The target is the HPr-rel-A system PqqD family peptide chaperone from Roseateles: MNGASPRWRSILDQNSPVRQWDGEFLVFNPRNASTHLIGAAAYEVMSALIAARQALTLPELAAQLVGAEAADAAFHAELGQCLEQFEDLGLAESLPA

The starting binder is a nanobody, numbered sequentially along its chain: QVQLVESGGGLVQAGGSLRLSCAASGSTSSIFAMGWYRQAPGKQREVVATSYASGITEYADSVKGRFTISRDNDKNTVDLQMNNLKPEDTADYYCRARGYRRIYTTADYWGQGTQVTVSS

Every structure and outcome here is a computed prediction, with no measured affinity behind it.

## S29 and R102

Which direction does predicted affinity move with S29→T in CDR1 and R102→G in CDR3? Upward. Binder S29 hydrogen-bonds to the backbone of target V66, whereas threonine rests against that valine. Binder R102 forms a salt bridge with target D72 and lies along A74 and E78, while glycine only grazes F75 and E78. The salt bridge is evidently dispensable, though neither substitution can be credited alone. This variant becomes the template, the design on which further substitutions are made.

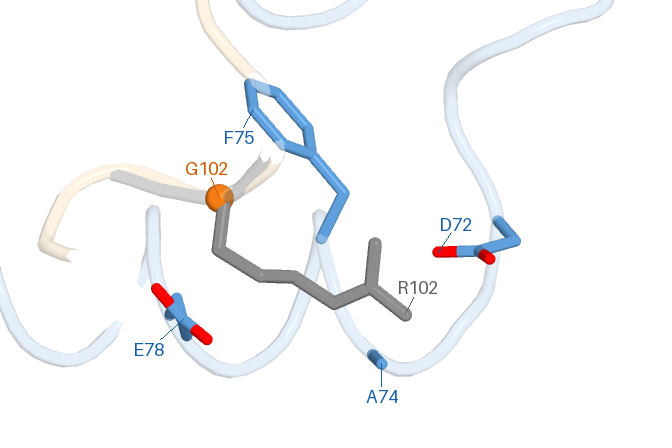
R102→G beside target D72, A74, F75 and E78, with the old side chain gray, the new one orange and target residues blue. The close-ups each come from a single predicted structure, whose polar contacts are dashed; a bond that most other predictions lack is treated as absent in the text.

## G102

What happens to binding when the binder carries G102→W? It probably deteriorates sharply. Glycine just brushes target F75 and E78, and with tryptophan the complex cannot be modelled reliably. The bulky ring may not fit, or the loop may need glycine's flexibility. Glycine stays.

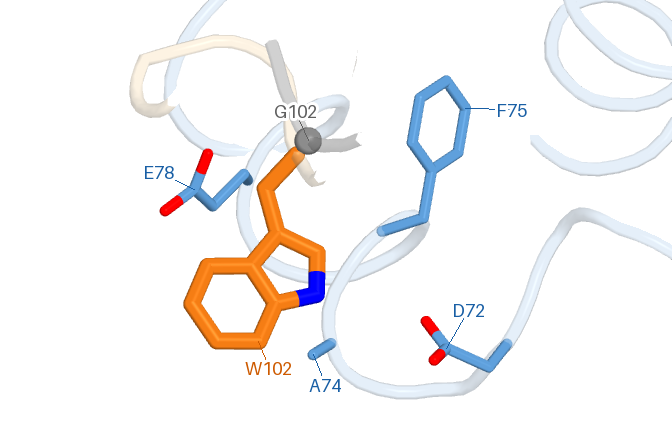
G102→W with target D72, A74, F75 and E78.

## Y52

If Y52→T in CDR2 were the only difference from the template, would binding remain the same? No, it is predicted to fall steeply. The binder's tyrosine lies against target F25, and the threonine variant finds no dependable placement. A short side chain presumably cannot replace that contact between aromatic rings, so Y52 is kept.

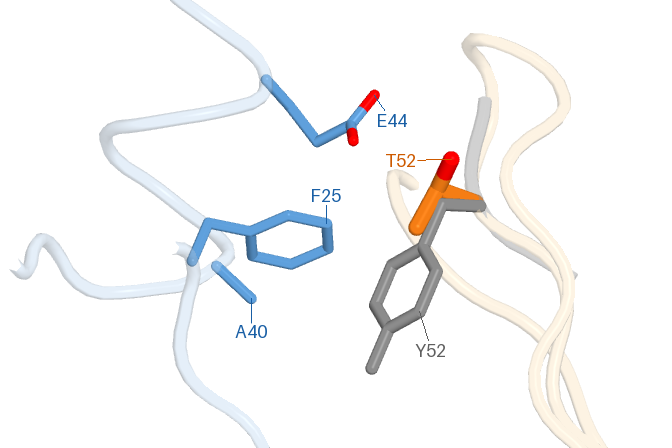
Y52→T laid onto the earlier design's pose, with target F25, A40 and E44.

## A53 and I103

Would A53→H in CDR2 with I103→Y in CDR3 likely compromise the binder's hold? Yes, the predicted hold is far weaker. Binder A53 scarcely reaches target E44, but I103 nestles among target F75, E78, L79 and C82, its backbone hydrogen-bonded to E78. The variant yields no trustworthy complex. Either larger ring could crowd the interface, and neither is carried forward.

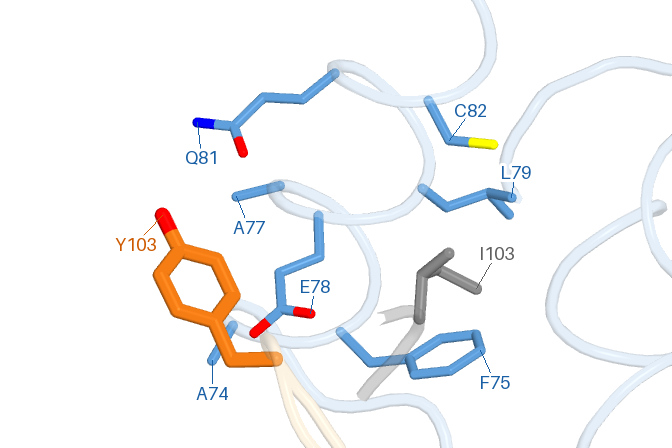
I103→Y laid onto the earlier design's pose, with target F75, E78, L79 and C82.

## I103 alone

Which way does predicted affinity move with I103→L? Far downward. Leucine preserves the contacts with target F75, E78 and C82, including the backbone hydrogen bond, but loses L79. Neighbouring binder Y104 also stops resting against target C82. Since these isomers differ in where they branch, this hydrophobic patch seems to select for shape. Isoleucine remains.

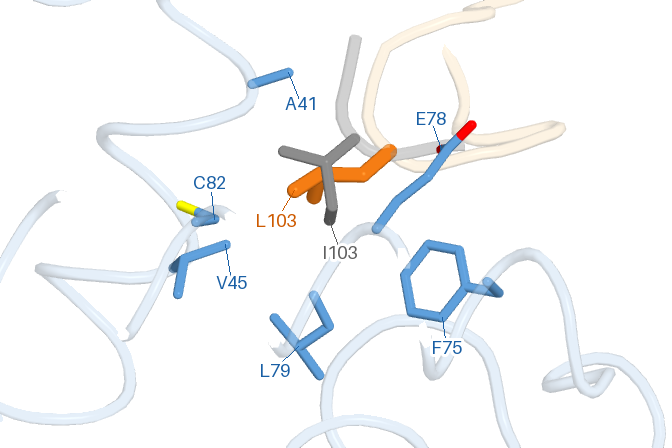
I103→L among target F75, E78, L79 and C82.

## E58

What becomes of binding with E58→T in CDR2? It probably deteriorates a great deal. The binder's glutamate only skims target Q20 and G23. Threonine settles against Q20, while binder I56 loses its own contact there. That exchange hardly explains so large a drop, but it shows that a new contact need not be a gain. The template is unchanged.

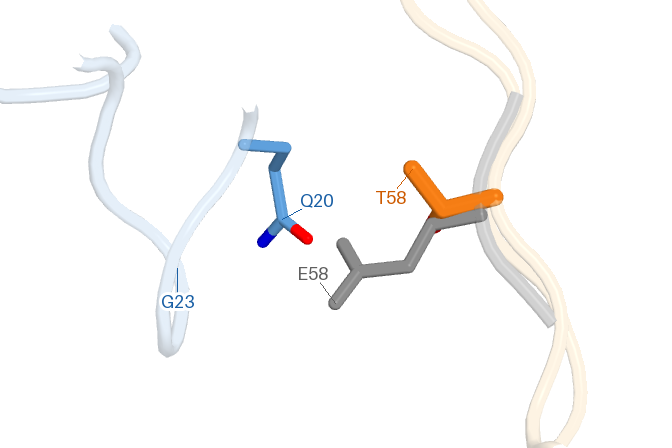
E58→T near target Q20 and G23.

## S54

With S54→D as the only change, would binding remain the same? No, it is expected to decrease greatly. Binder S54, in CDR2, hydrogen-bonds to target E44 through both backbone and side chain, and the aspartate variant has no reliable bound arrangement. Replacing a hydroxyl donor with a negative charge beside a glutamate plausibly causes repulsion. Serine stays.

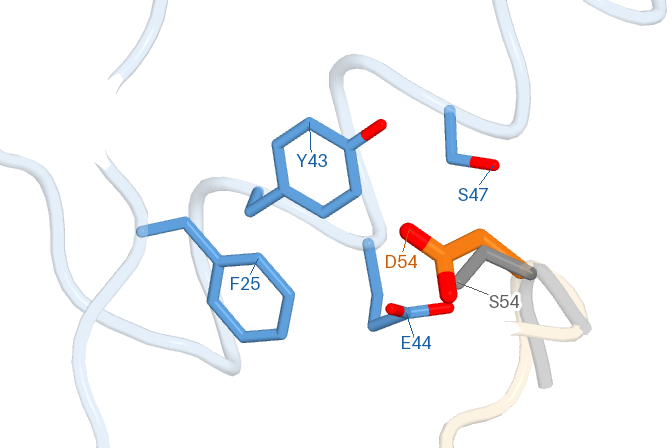
S54→D laid onto the earlier design's pose, with target Y43, E44 and S47.

## Y104

Would Y104→D in CDR3 likely loosen the hold? Yes, the model has it weakening. The binder's tyrosine lies against target E78 and C82 and hydrogen-bonds to Q85 and the backbone of C82, while its own backbone bonds to E78. Aspartate retains only a glancing touch with E78. It is probably too short for this stretch of helix, and its charge ill suits the glutamate. Y104 is retained.

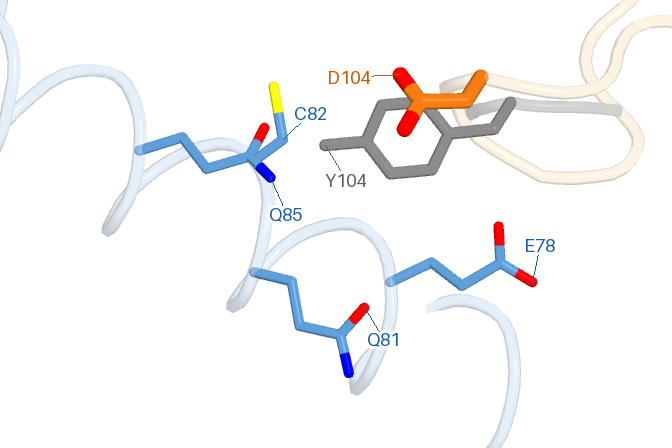
Y104→D with target E78, Q81, C82 and Q85.

## I56

Where does predicted affinity go with I56→L in CDR2? Essentially nowhere; it stays about level. Both side chains sit against target Q20, F25 and Y43. Unlike binder position 103, this site appears to accept either branching pattern. With nothing gained, the template keeps isoleucine.

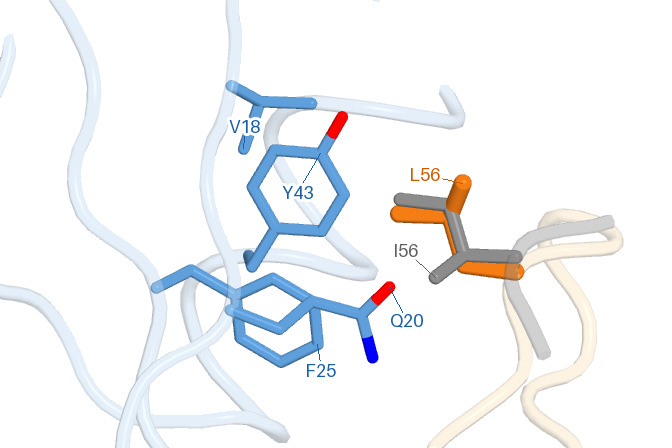
I56→L with target V18, Q20, F25 and Y43.

## T29 and F32

What happens to binding when CDR1 carries T29→S and F32→V? It probably suffers badly. In the template, binder T29 touches target V66 and F32 covers target A40, A41 and E44, but this variant cannot be placed with confidence. The starting design accommodates serine at 29, so suspicion falls on the lost ring, although the pair cannot settle the matter. Both substitutions are dropped.

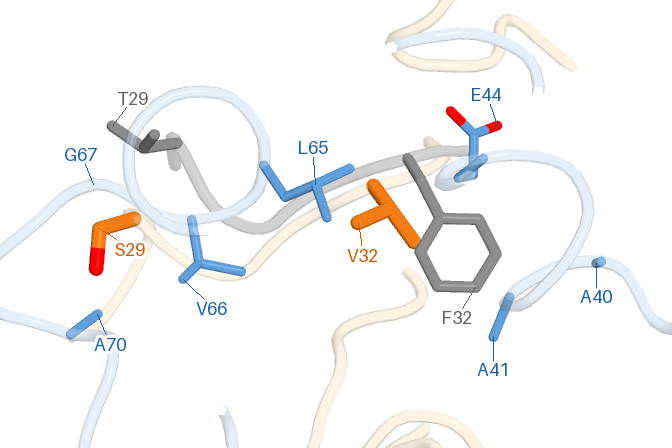
F32→V and T29→S with target A40, A41, E44 and V66.

## F32 alone

If F32→I were the sole difference, would binding remain the same? No, the prediction is a large decrease. The contacts with target A40, A41 and E44 again give way to an uncertain complex, now with binder T29 intact. Small alanines leave a shallow surface that a flat ring may cover better than branched isoleucine or valine. Phenylalanine stays.

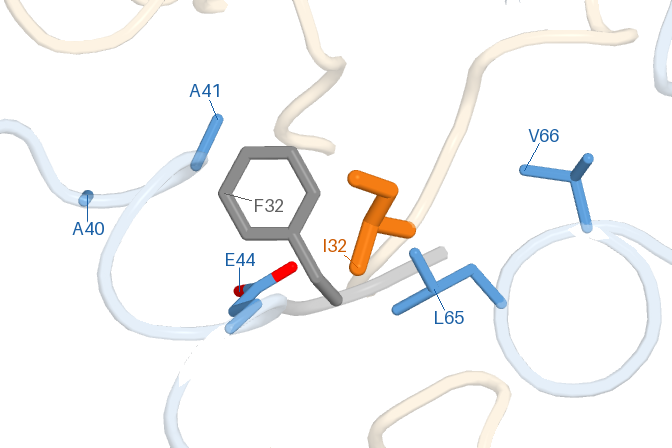
F32→I with target A40, A41 and E44.

## Y100

Would Y100→M in CDR3 likely compromise the hold? Yes, and probably severely. The binder's tyrosine sits among target A41, V45, L65, V66 and F75 and hydrogen-bonds to the backbone of A41. With methionine, no credible binding mode emerges. A flexible hydrophobic chain apparently cannot stand in for a rigid ring with a hydroxyl, so Y100 remains.

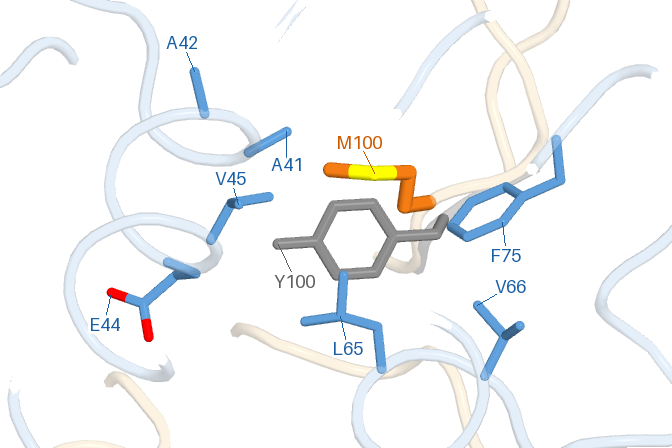
Y100→M laid onto the earlier design's pose, with target A41, V45, L65, V66 and F75.

## R98

Which direction does predicted affinity take with R98→E in CDR3? Upward. The arginine merely brushes target A40, and glutamate makes no lasting contact with the target. Elsewhere, binder E58 gains a contact with target W21. The charge reversal may subtly reposition the binder, but direct contacts do not explain the improvement. This variant becomes the template.

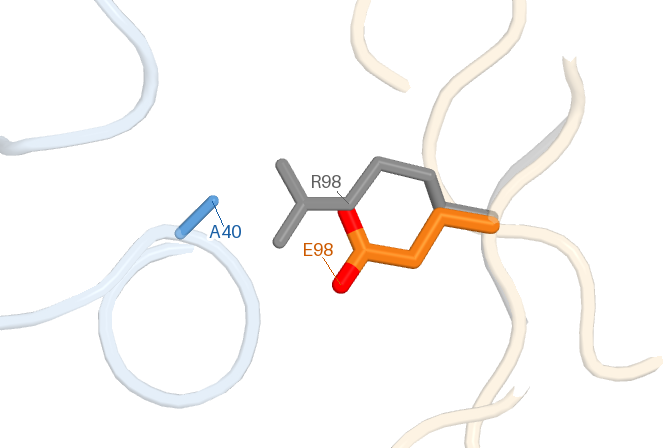
R98→E near target A40.

## Y100 again

How does binding fare with Y100→A? It probably deteriorates drastically. Alanine removes the ring that lies among target A41, V45, L65, V66 and F75, along with the hydroxyl, and the modelled complex becomes unreliable. As with methionine, the likely problem is a hydrophobic hollow left poorly filled. The template keeps tyrosine.

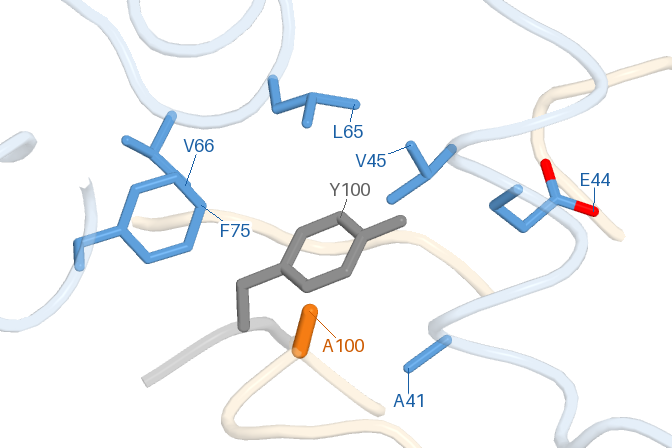
Y100→A laid onto the earlier design's pose, with target A41, V45, L65, V66 and F75.

## S54 again

If S54→D were the only difference from the template that now carries E98, would binding remain the same? No, it is predicted to drop heavily. This time a complex can be modelled, with aspartate hydrogen-bonding to target Y43 and S47 in place of E44. Binder Y100 also loses contact with target V45, and Y104 no longer lies against target C82. Avoiding the glutamate may shift the whole binder. Serine stays.

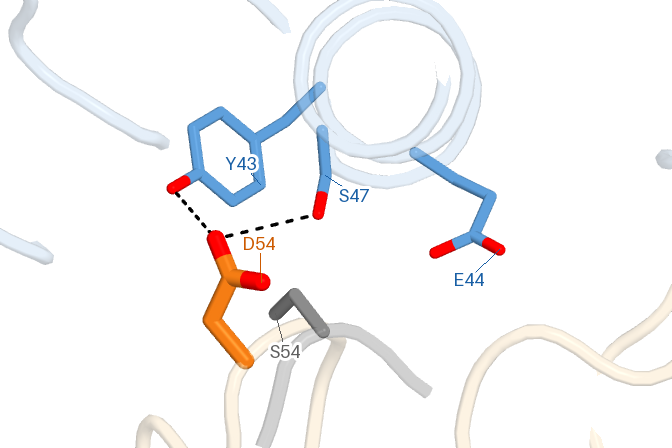
S54→D with target Y43, E44 and S47.

## Y100 and Y104

Would Y100→F together with Y104→W likely compromise the hold? Yes, it probably slackens. Phenylalanine keeps most of its neighbours, trading target V45 for E44, but cannot hydrogen-bond to the backbone of A41. Tryptophan lies against target E78, C82 and Q85 and keeps the backbone bond to E78, yet loses the hydrogen bonds to C82 and Q85. Binder S54 also loses its side-chain bond to target E44. The hydroxyls seem to matter, though their separate shares are unknown. Both tyrosines are kept.

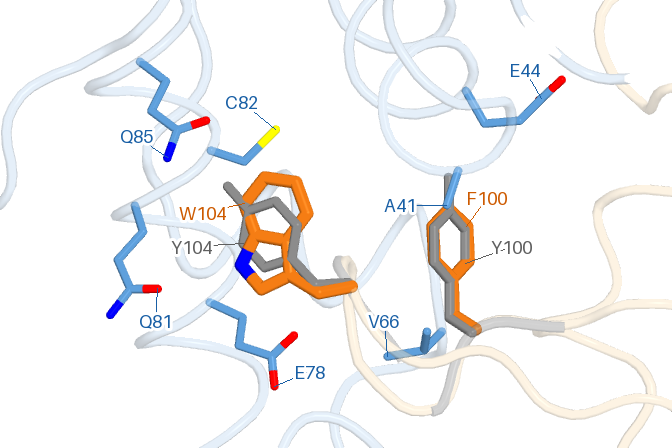
Y100→F and Y104→W with target A41, E44, V66, E78, C82 and Q85.

## E58 again

Which way does predicted affinity move with E58→G? Upward. In this template, the binder's glutamate touches target W21 and hydrogen-bonds to the backbone of D22, whereas glycine only grazes Q20. However, binder Y52 now leans on and hydrogen-bonds to target Q20, and binder I56 reaches target V18. Removing the side chain may give CDR2 room to settle, which threonine would not. The substitution is carried forward.

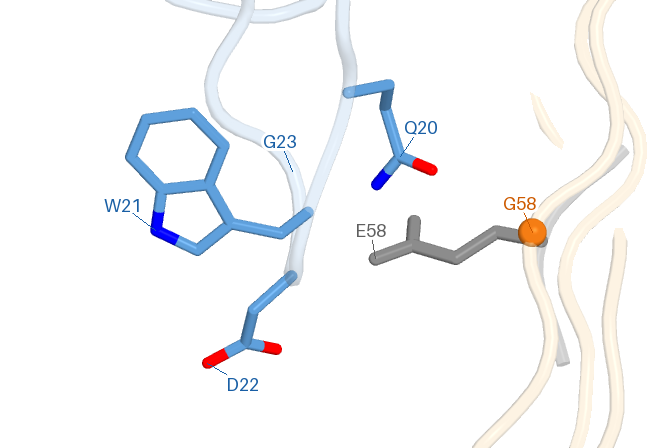
E58→G with target Q20, W21, D22 and G23.

## The resulting design

The best design combines S29→T, E58→G, R98→E and R102→G. It is predicted to bind far better than the starting nanobody, with a confidently modelled interface.

Its sequence is: QVQLVESGGGLVQAGGSLRLSCAASGSTTSIFAMGWYRQAPGKQREVVATSYASGITGYADSVKGRFTISRDNDKNTVDLQMNNLKPEDTADYYCRAEGYRGIYTTADYWGQGTQVTVSS

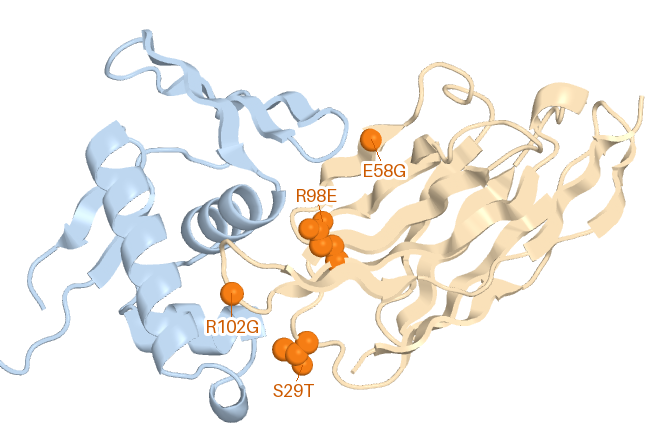
The whole final complex, with the target pale blue, the binder pale orange and side chains that differ from the start as orange spheres.

So what does this target want from a binder? In CDR3, the predictions favor tyrosine at 100, filling the hollow formed by target A41, V45, L65, V66 and F75 and hydrogen-bonding to its backbone. They favor isoleucine at 103 against target F75, L79 and C82, and tyrosine at 104 along target E78, Q81 and C82.

In CDR1, they favor phenylalanine at 32 over target A40 and A41, with T29 and S30 resting against target V66. In CDR2, they favor tyrosine at 52 against target Q20 and F25, serine at 54 bonding to target E44, and isoleucine or leucine at 56 beside target F25 and Y43.

Around this core, the predictions prefer glycine at binder position 58 and glutamate at 98, and they accommodate glycine at 102, although none of these makes much direct contact. They argue against replacing the binder's aromatic anchors with smaller side chains, putting aspartate near target E44 or E78, and using threonine at binder position 58, tryptophan at 102 or even leucine at 103.